Designing a nanobody against a RelE/ParE family toxin

The target is a type II toxin-antitoxin system RelE/ParE family toxin from Phenylobacterium aquaticum.

Target sequence: MRVRFTRRAFNDLMAQVDWLEQFSPDAARRASQSIQDTLAWLADYPLAAPRVDADHRDVAVRFGRDGFFIRYRIDREDLVVVRVFHGRQAR

Starting nanobody, the binder (numbered sequentially along the chain): QVQLVESGGGSVQAGGSLRLSCVASGDTDIVHGMGWFRQAPGKEREGVAALTIVRGRTYYADSVKGRFTVSLDNAKNTVYLQMNSLKPEDTALYYCAAGAPFLGGFLSESGYDYWGQGTQVTVSA

The two are predicted to dock like this:
Amino acid sequence: MRVRFTRRAFNDLMAQVDWLEQFSPDAARRASQSIQDTLAWLADYPLAAPRVDADHRDVAVRFGRDGFFIRYRIDREDLVVVRVFHGRQAR
Amino acid sequence: QVQLVESGGGSVQAGGSLRLSCVASGDTDIVHGMGWFRQAPGKEREGVAALTIVRGRTYYADSVKGRFTVSLDNAKNTVYLQMNSLKPEDTALYYCAAGAPFLGGFLSESGYDYWGQGTQVTVSA
Repeated sequence: MRVRFTRRAFNDLMAQVDWLEQFSPDAARRASQSIQDTLAWLADYPLAAPRVDADHRDVAVRFGRDGFFIRYRIDREDLVVVRVFHGRQAR
Repeated sequence: QVQLVESGGGSVQAGGSLRLSCVASGDTDIVHGMGWFRQAPGKEREGVAALTIVRGRTYYADSVKGRFTVSLDNAKNTVYLQMNSLKPEDTALYYCAAGAPFLGGFLSESGYDYWGQGTQVTVSA
């Protein structure tokens, strides 16, 4: 499947990466890589993550102590990322 | 599907200025960042300058900081590269790129799915 981002999801992602970059550019790069690796396998297994509502699923991204969650939906051939949450962020 | 059309390339003497333009059309809702890359003969293509659409953050290669400025005109779906104090080593084919760049940084080709044909910039000594 093709991975796409909504405007909100991309902004969420950049906010997480920008926060990490303030402390460690290397950590920001590794977090970005972990997110991309998760999306790469998720594109092959789009139903692997549990539903959080009728249309959306959350997949965990392991990174550091807290990690991230990616909220997505499936729209035909597209895996559409709608949110990126920090692991401690309310969902 | 996003189409990118560059313009503004040409020949200039060292110390001169040029302004490149890149007009984006098509399904621009999927574009979250735009950038300029360049390739000199016999060299790898390198990132020059980039910006994010929503947050407006800009990125520059060290070799062009203080001389080049990237900007966006949202009303025209157009990104610009103002190139001042040009040097012969700036001679290259300049490409516009668009996508969702976050992996590998904003001056890396990864994350840029759409590319223009390029516009030639030649800087004479």

All structures and binding outcomes here are computed predictions, and none has been measured.

Trial 1. Problem: Would V54I+R55F, in the binder's CDR2, be predicted to mature affinity? Solution: No, predicted affinity erodes. The pair adds hydrophobic bulk and removes a positive charge, but neither version docks convincingly, so contacts cannot explain the loss. The starting design remains the parent sequence, the one each trial builds on and is compared with.

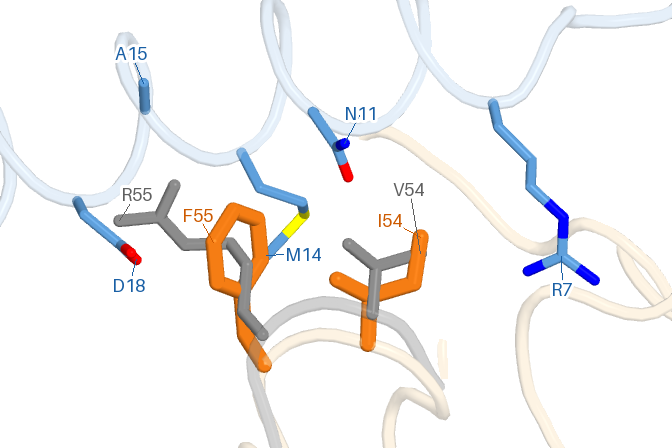
V54I+R55F near target R7, N11, M14 and D18, with old side chains in gray, new ones in orange and target residues in blue. These views use one predicted model apiece and draw its polar contacts as dashes; a bond that most other predictions lack is treated as absent in the text.

Trial 2. Problem: For predicted binding, is F102E+F106Y in CDR3 an upgrade or a downgrade? Solution: A downgrade. One phenylalanine gives way to an acid and the other gains a hydroxyl. With no reliable pose for either design, the cause is unclear. The pair is dropped.

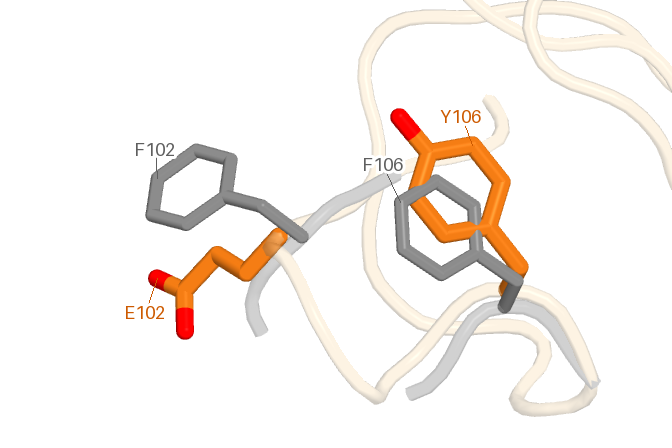
F102E+F106Y, with the old binder laid onto the new pose and no target residue close enough to draw.

Trial 3. Problem: Is F106M in CDR3 expected to keep, gain or lose binding? Solution: It is likely to lose binding. A flexible hydrophobic chain replaces the ring, and the binder's placement is still too uncertain to say why that hurts. F106 stays.

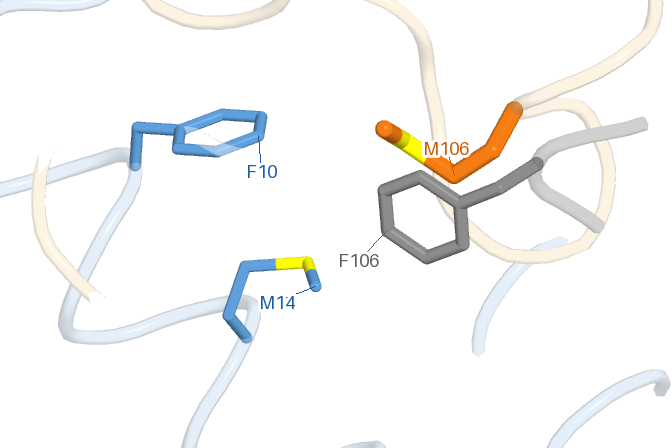
F106M with target F10 and M14.

Trial 4. Problem: Would I53R+R57T in CDR2 count as affinity-maturing in the predictions? Solution: No, predicted affinity falls. A positive charge appears at binder position 53 and disappears from 57, but there are no trustworthy contacts to assign blame. Neither replacement is kept.

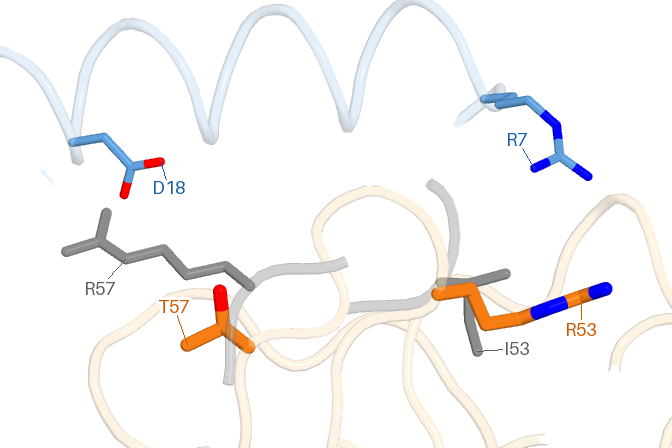
I53R+R57T with target R7 and D18.

Trial 5. Problem: Is V31I in CDR1 an upgrade or a downgrade for modelled binding? Solution: Neither; it is a sideways move. The branched side chain grows by one carbon and the pose remains unsettled. The parent sequence is unchanged.

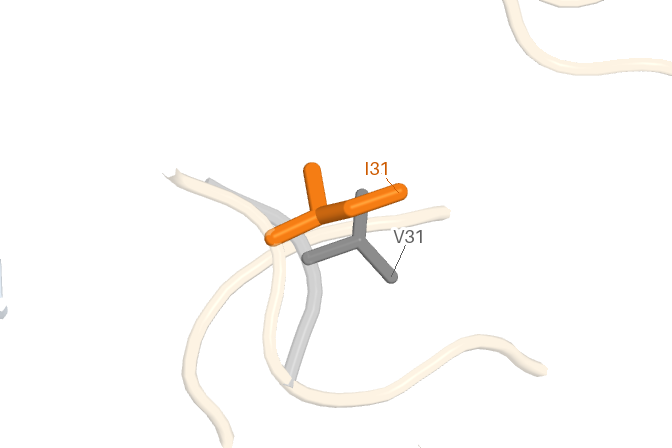
V31I, with no target residue close enough to draw.

Trial 6. Problem: Should we expect L103T in CDR3 to keep, gain or lose binding? Solution: A gain is expected. The binder now takes a credible pose, with the smaller, more polar threonine resting against S32 and Q36 on a target helix. It may suit these polar neighbors, though leucine offers no dependable pose for comparison. L103T enters the parent sequence.

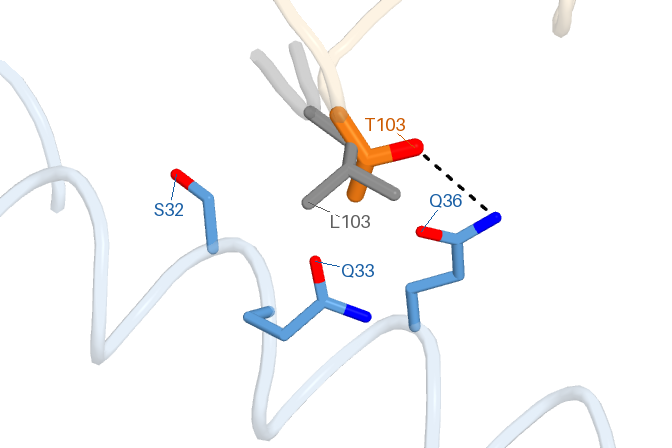
L103T with target S32, Q33 and Q36.

Trial 7. Problem: Would V31E in CDR1 be predicted to mature affinity? Solution: No, it erodes predicted affinity. Binder V31 hydrogen-bonds through its backbone to target R7, and with glutamate the pose becomes uncertain. An acid might seem a natural partner for arginine, and the contacts do not reveal why it fares worse. V31 stays.

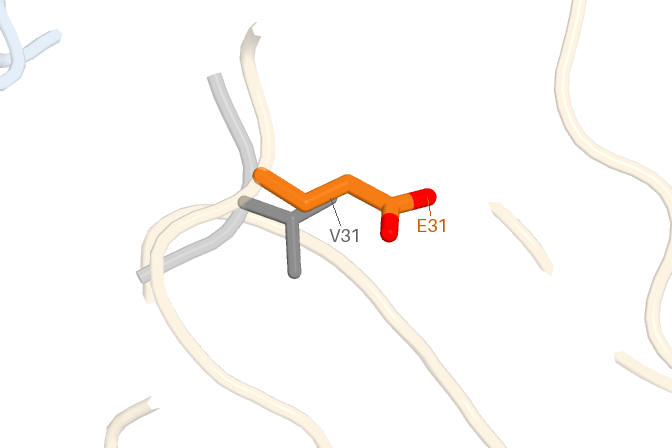
V31E, with no target residue close enough to draw.

Trial 8. Problem: For predicted binding, is H32L+A100L, in CDR1 and CDR3, an upgrade or a downgrade? Solution: A downgrade. Binder H32 hydrogen-bonds to target R7 and the backbone of F5, and lies against F5, T6, R7 and F10. Binder A100 nestles against target F5 and F10. With the leucines, no reliable pose remains. Lost side-chain hydrogen bonding, crowding at position 100, or both could be responsible. The pair is discarded.

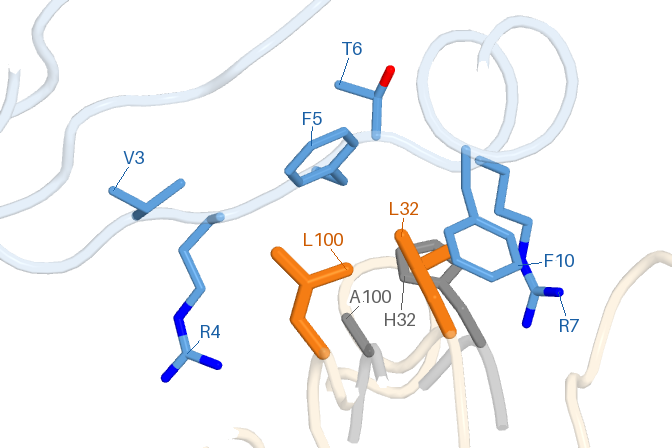
H32L+A100L with target F5, T6, R7 and F10.

Trial 9. Problem: Is V54Y in CDR2 expected to keep, gain or lose binding? Solution: It is likely to gain binding. Valine touches only target N11. Tyrosine keeps that contact, reaches target M14 and hydrogen-bonds to D18. A long ring with a polar tip plausibly suits this helix face, where a hydrophobic side chain lies beside an acid. V54Y is carried forward.

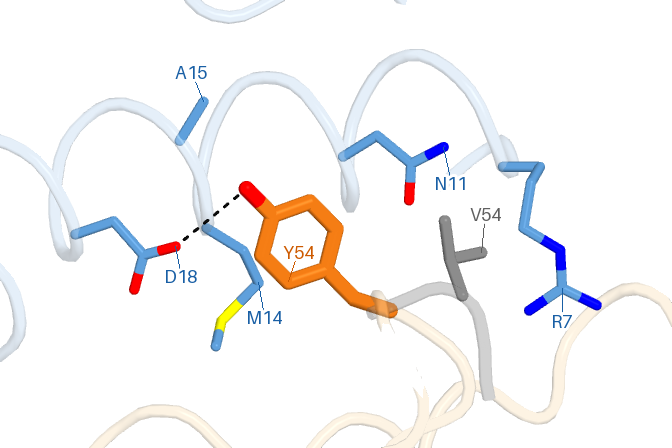
V54Y with target N11, M14 and D18.

Trial 10. Problem: Would I53F in CDR2 be an affinity-maturing replacement in the predictions? Solution: Yes, predicted affinity improves, even though binder F102 loses contact with target F10 and S32. Both isoleucine and phenylalanine lie against target R7. The ring may offer arginine a broader surface or a cation-pi interaction, but the contacts alone do not establish this. I53F joins the parent sequence.

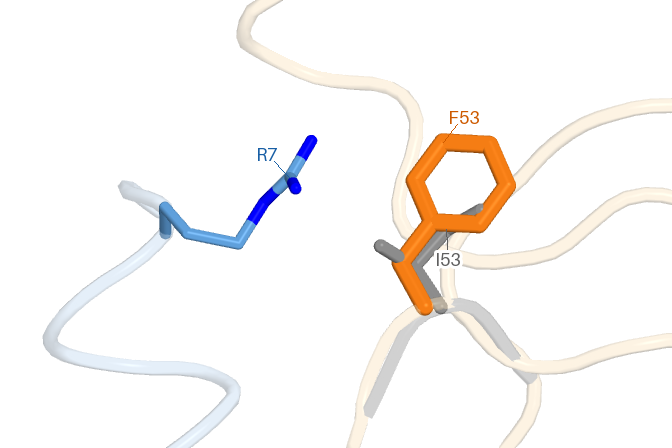
I53F with target R7.

Trial 11. Problem: Is H32N in CDR1 an upgrade or a downgrade for modelled binding? Solution: An upgrade. Asparagine keeps the hydrogen bond to the target's F5 backbone and the contact with F10, while giving up histidine's packing on F5 and R7 and its hydrogen bond to R7. Binder D29 now touches target T6 and bonds backbone to backbone with R7, and binder D113 meets target R4. The smaller polar residue may let the loops settle closer. H32N is kept.

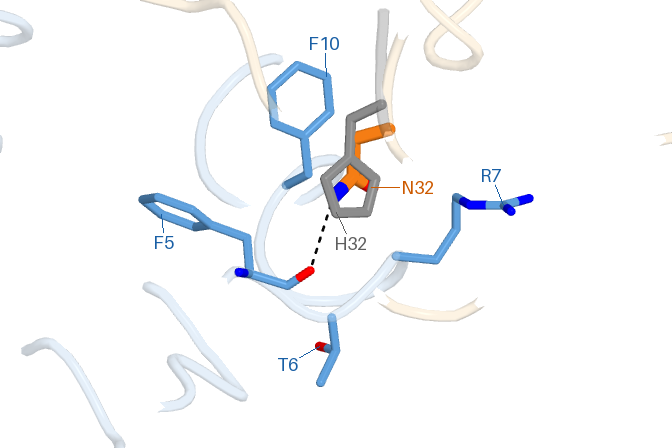
H32N with target F5, T6, R7 and F10.

Trial 12. Problem: Should we expect Y114H in CDR3 to keep, gain or lose binding? Solution: A loss is expected. Tyrosine hydrogen-bonds to R4 on a target strand, whereas histidine only grazes it, and binder D29 slips off target T6. The shorter side chain probably cannot reach as far as the tyrosine hydroxyl. Y114 stays.

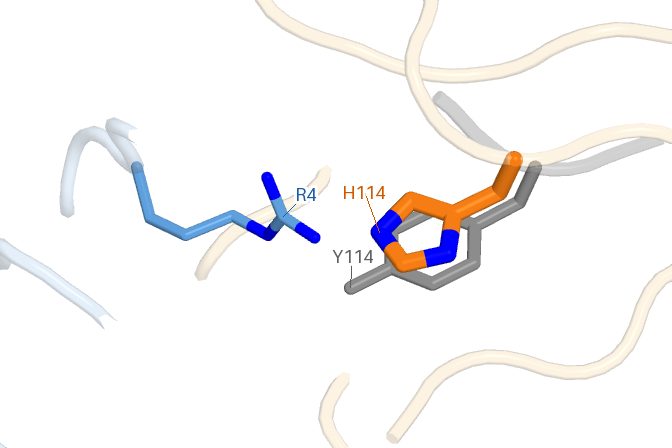
Y114H with target R4.

Trial 13. Problem: Would N32V+D113W, in CDR1 and CDR3, be predicted to mature affinity? Solution: No, predicted affinity drops sharply, and the pose is no longer credible. Valine cannot supply binder N32's side-chain hydrogen bond to the target's F5 backbone, and tryptophan cannot form binder D113's salt bridge with target R4. Either loss could matter, and this trial cannot separate them. Both replacements are rejected.

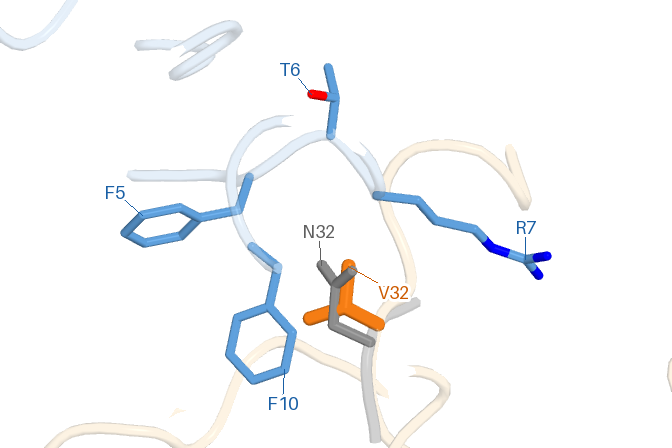
N32V with target F5, T6, R7 and F10.

Trial 14. Problem: For predicted binding, is T52I+T103F, in CDR2 and CDR3, an upgrade or a downgrade? Solution: An upgrade. Binder I52 packs against target F10, which threonine only brushes. Binder F103 keeps threonine's contact with target Q36 and trades S32 for the hydrophobic F5, I35 and L39. Binder F102 leaves target F5 for M14, V17 and S32, while binder D29 loses target T6. Better hydrophobic burial is a plausible cause, though neither replacement can take sole credit. Both are carried forward.

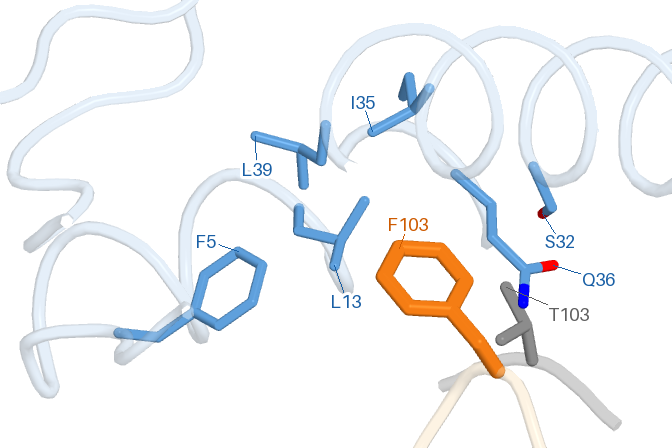
T103F with target F5, S32, I35, Q36 and L39.

Trial 15. Problem: Is N32F in CDR1 expected to keep, gain or lose binding? Solution: It is likely to lose a great deal. The ring lies against target F5, T6, R7 and F10, but asparagine's hydrogen bond to the F5 backbone is gone. Binder D29 also loses its backbone bond to target R7, while binder I30 and F53 part from target R4 and R7, respectively. Bulk without a polar group seems to unseat the neighbors. N32 stays.

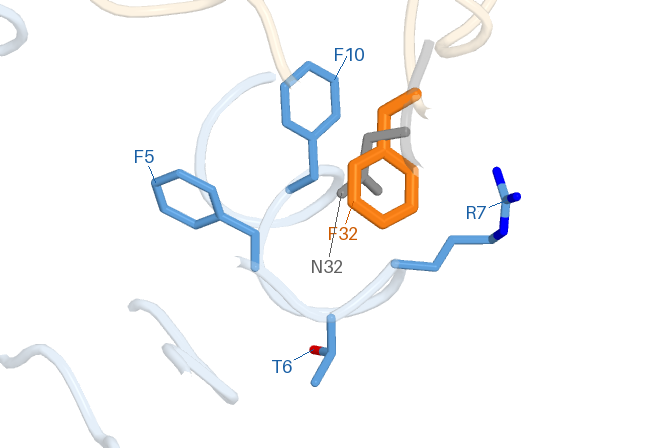
N32F with target F5, T6, R7 and F10.

Trial 16. Problem: Would F102A+G111S in CDR3 count as affinity-maturing in the predictions? Solution: No, predicted affinity stays about flat. Binder F102 covers target F10, L13, M14, V17 and S32, while alanine touches just F5 and F10. Neither residue at binder position 111 makes lasting contact. New interactions may compensate: binder R55 forms a salt bridge with target D18, binder F103 reaches target L13, and binder D29 regains target T6. The parent sequence is unchanged.

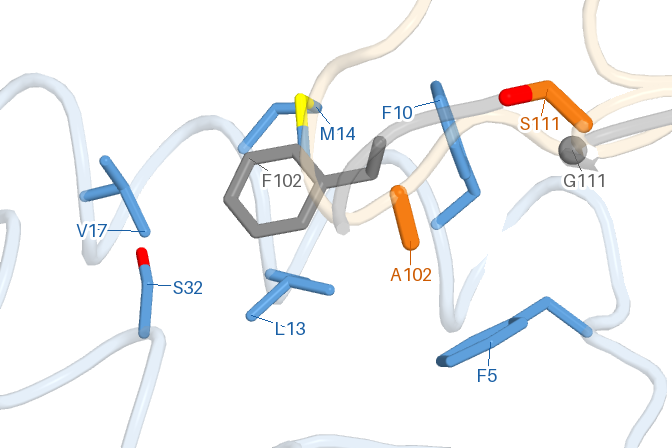
F102A+G111S with target F5, F10, L13, M14, V17 and S32.

The best design overall comes from trial 14 and differs from the start by H32N+T52I+I53F+V54Y+L103F. It has a confidently modelled interface and is predicted to bind far better than the starting nanobody.

Final sequence: QVQLVESGGGSVQAGGSLRLSCVASGDTDIVNGMGWFRQAPGKEREGVAALIFYRGRTYYADSVKGRFTVSLDNAKNTVYLQMNSLKPEDTALYYCAAGAPFFGGFLSESGYDYWGQGTQVTVSA

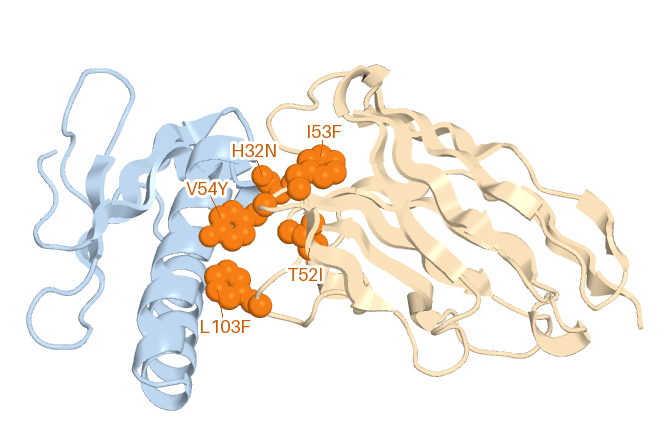
The final complex, with the target in pale blue, the binder in pale orange and side chains that differ from the start as orange spheres.

Against this target, the predictions favor hydrophobic packing held in place by polar contacts. Around target F5 and F10, the preferred binder has I52 and a small A100, with F103 extending to target I35 and L39. The support for I52 and F103 comes from a joint replacement. Binder F102 covers much of the neighboring surface, but its ring appears dispensable, at least alongside G111S.

Near the target's N terminus, the predictions favor a small hydrogen-bonding side chain at binder position 32, with asparagine the best tried, while the backbones of binder D29 and V31 engage target R7. Target R4 is met by binder I30, the acidic D113 and the long, hydrogen-bonding Y114. In CDR2, aromatic rings are favored at 53, against target R7, and at 54, where tyrosine lies along the helix and joins binder R57 in engaging target D18.

The predictions disfavor glutamate at binder position 31, histidine at 114 and, most clearly, phenylalanine at 32. Every variant with a nonpolar side chain at 32 fares worse, although leucine and valine appear only in pairs. Extra packing there does not seem to repay the lost hydrogen bond to the target's backbone.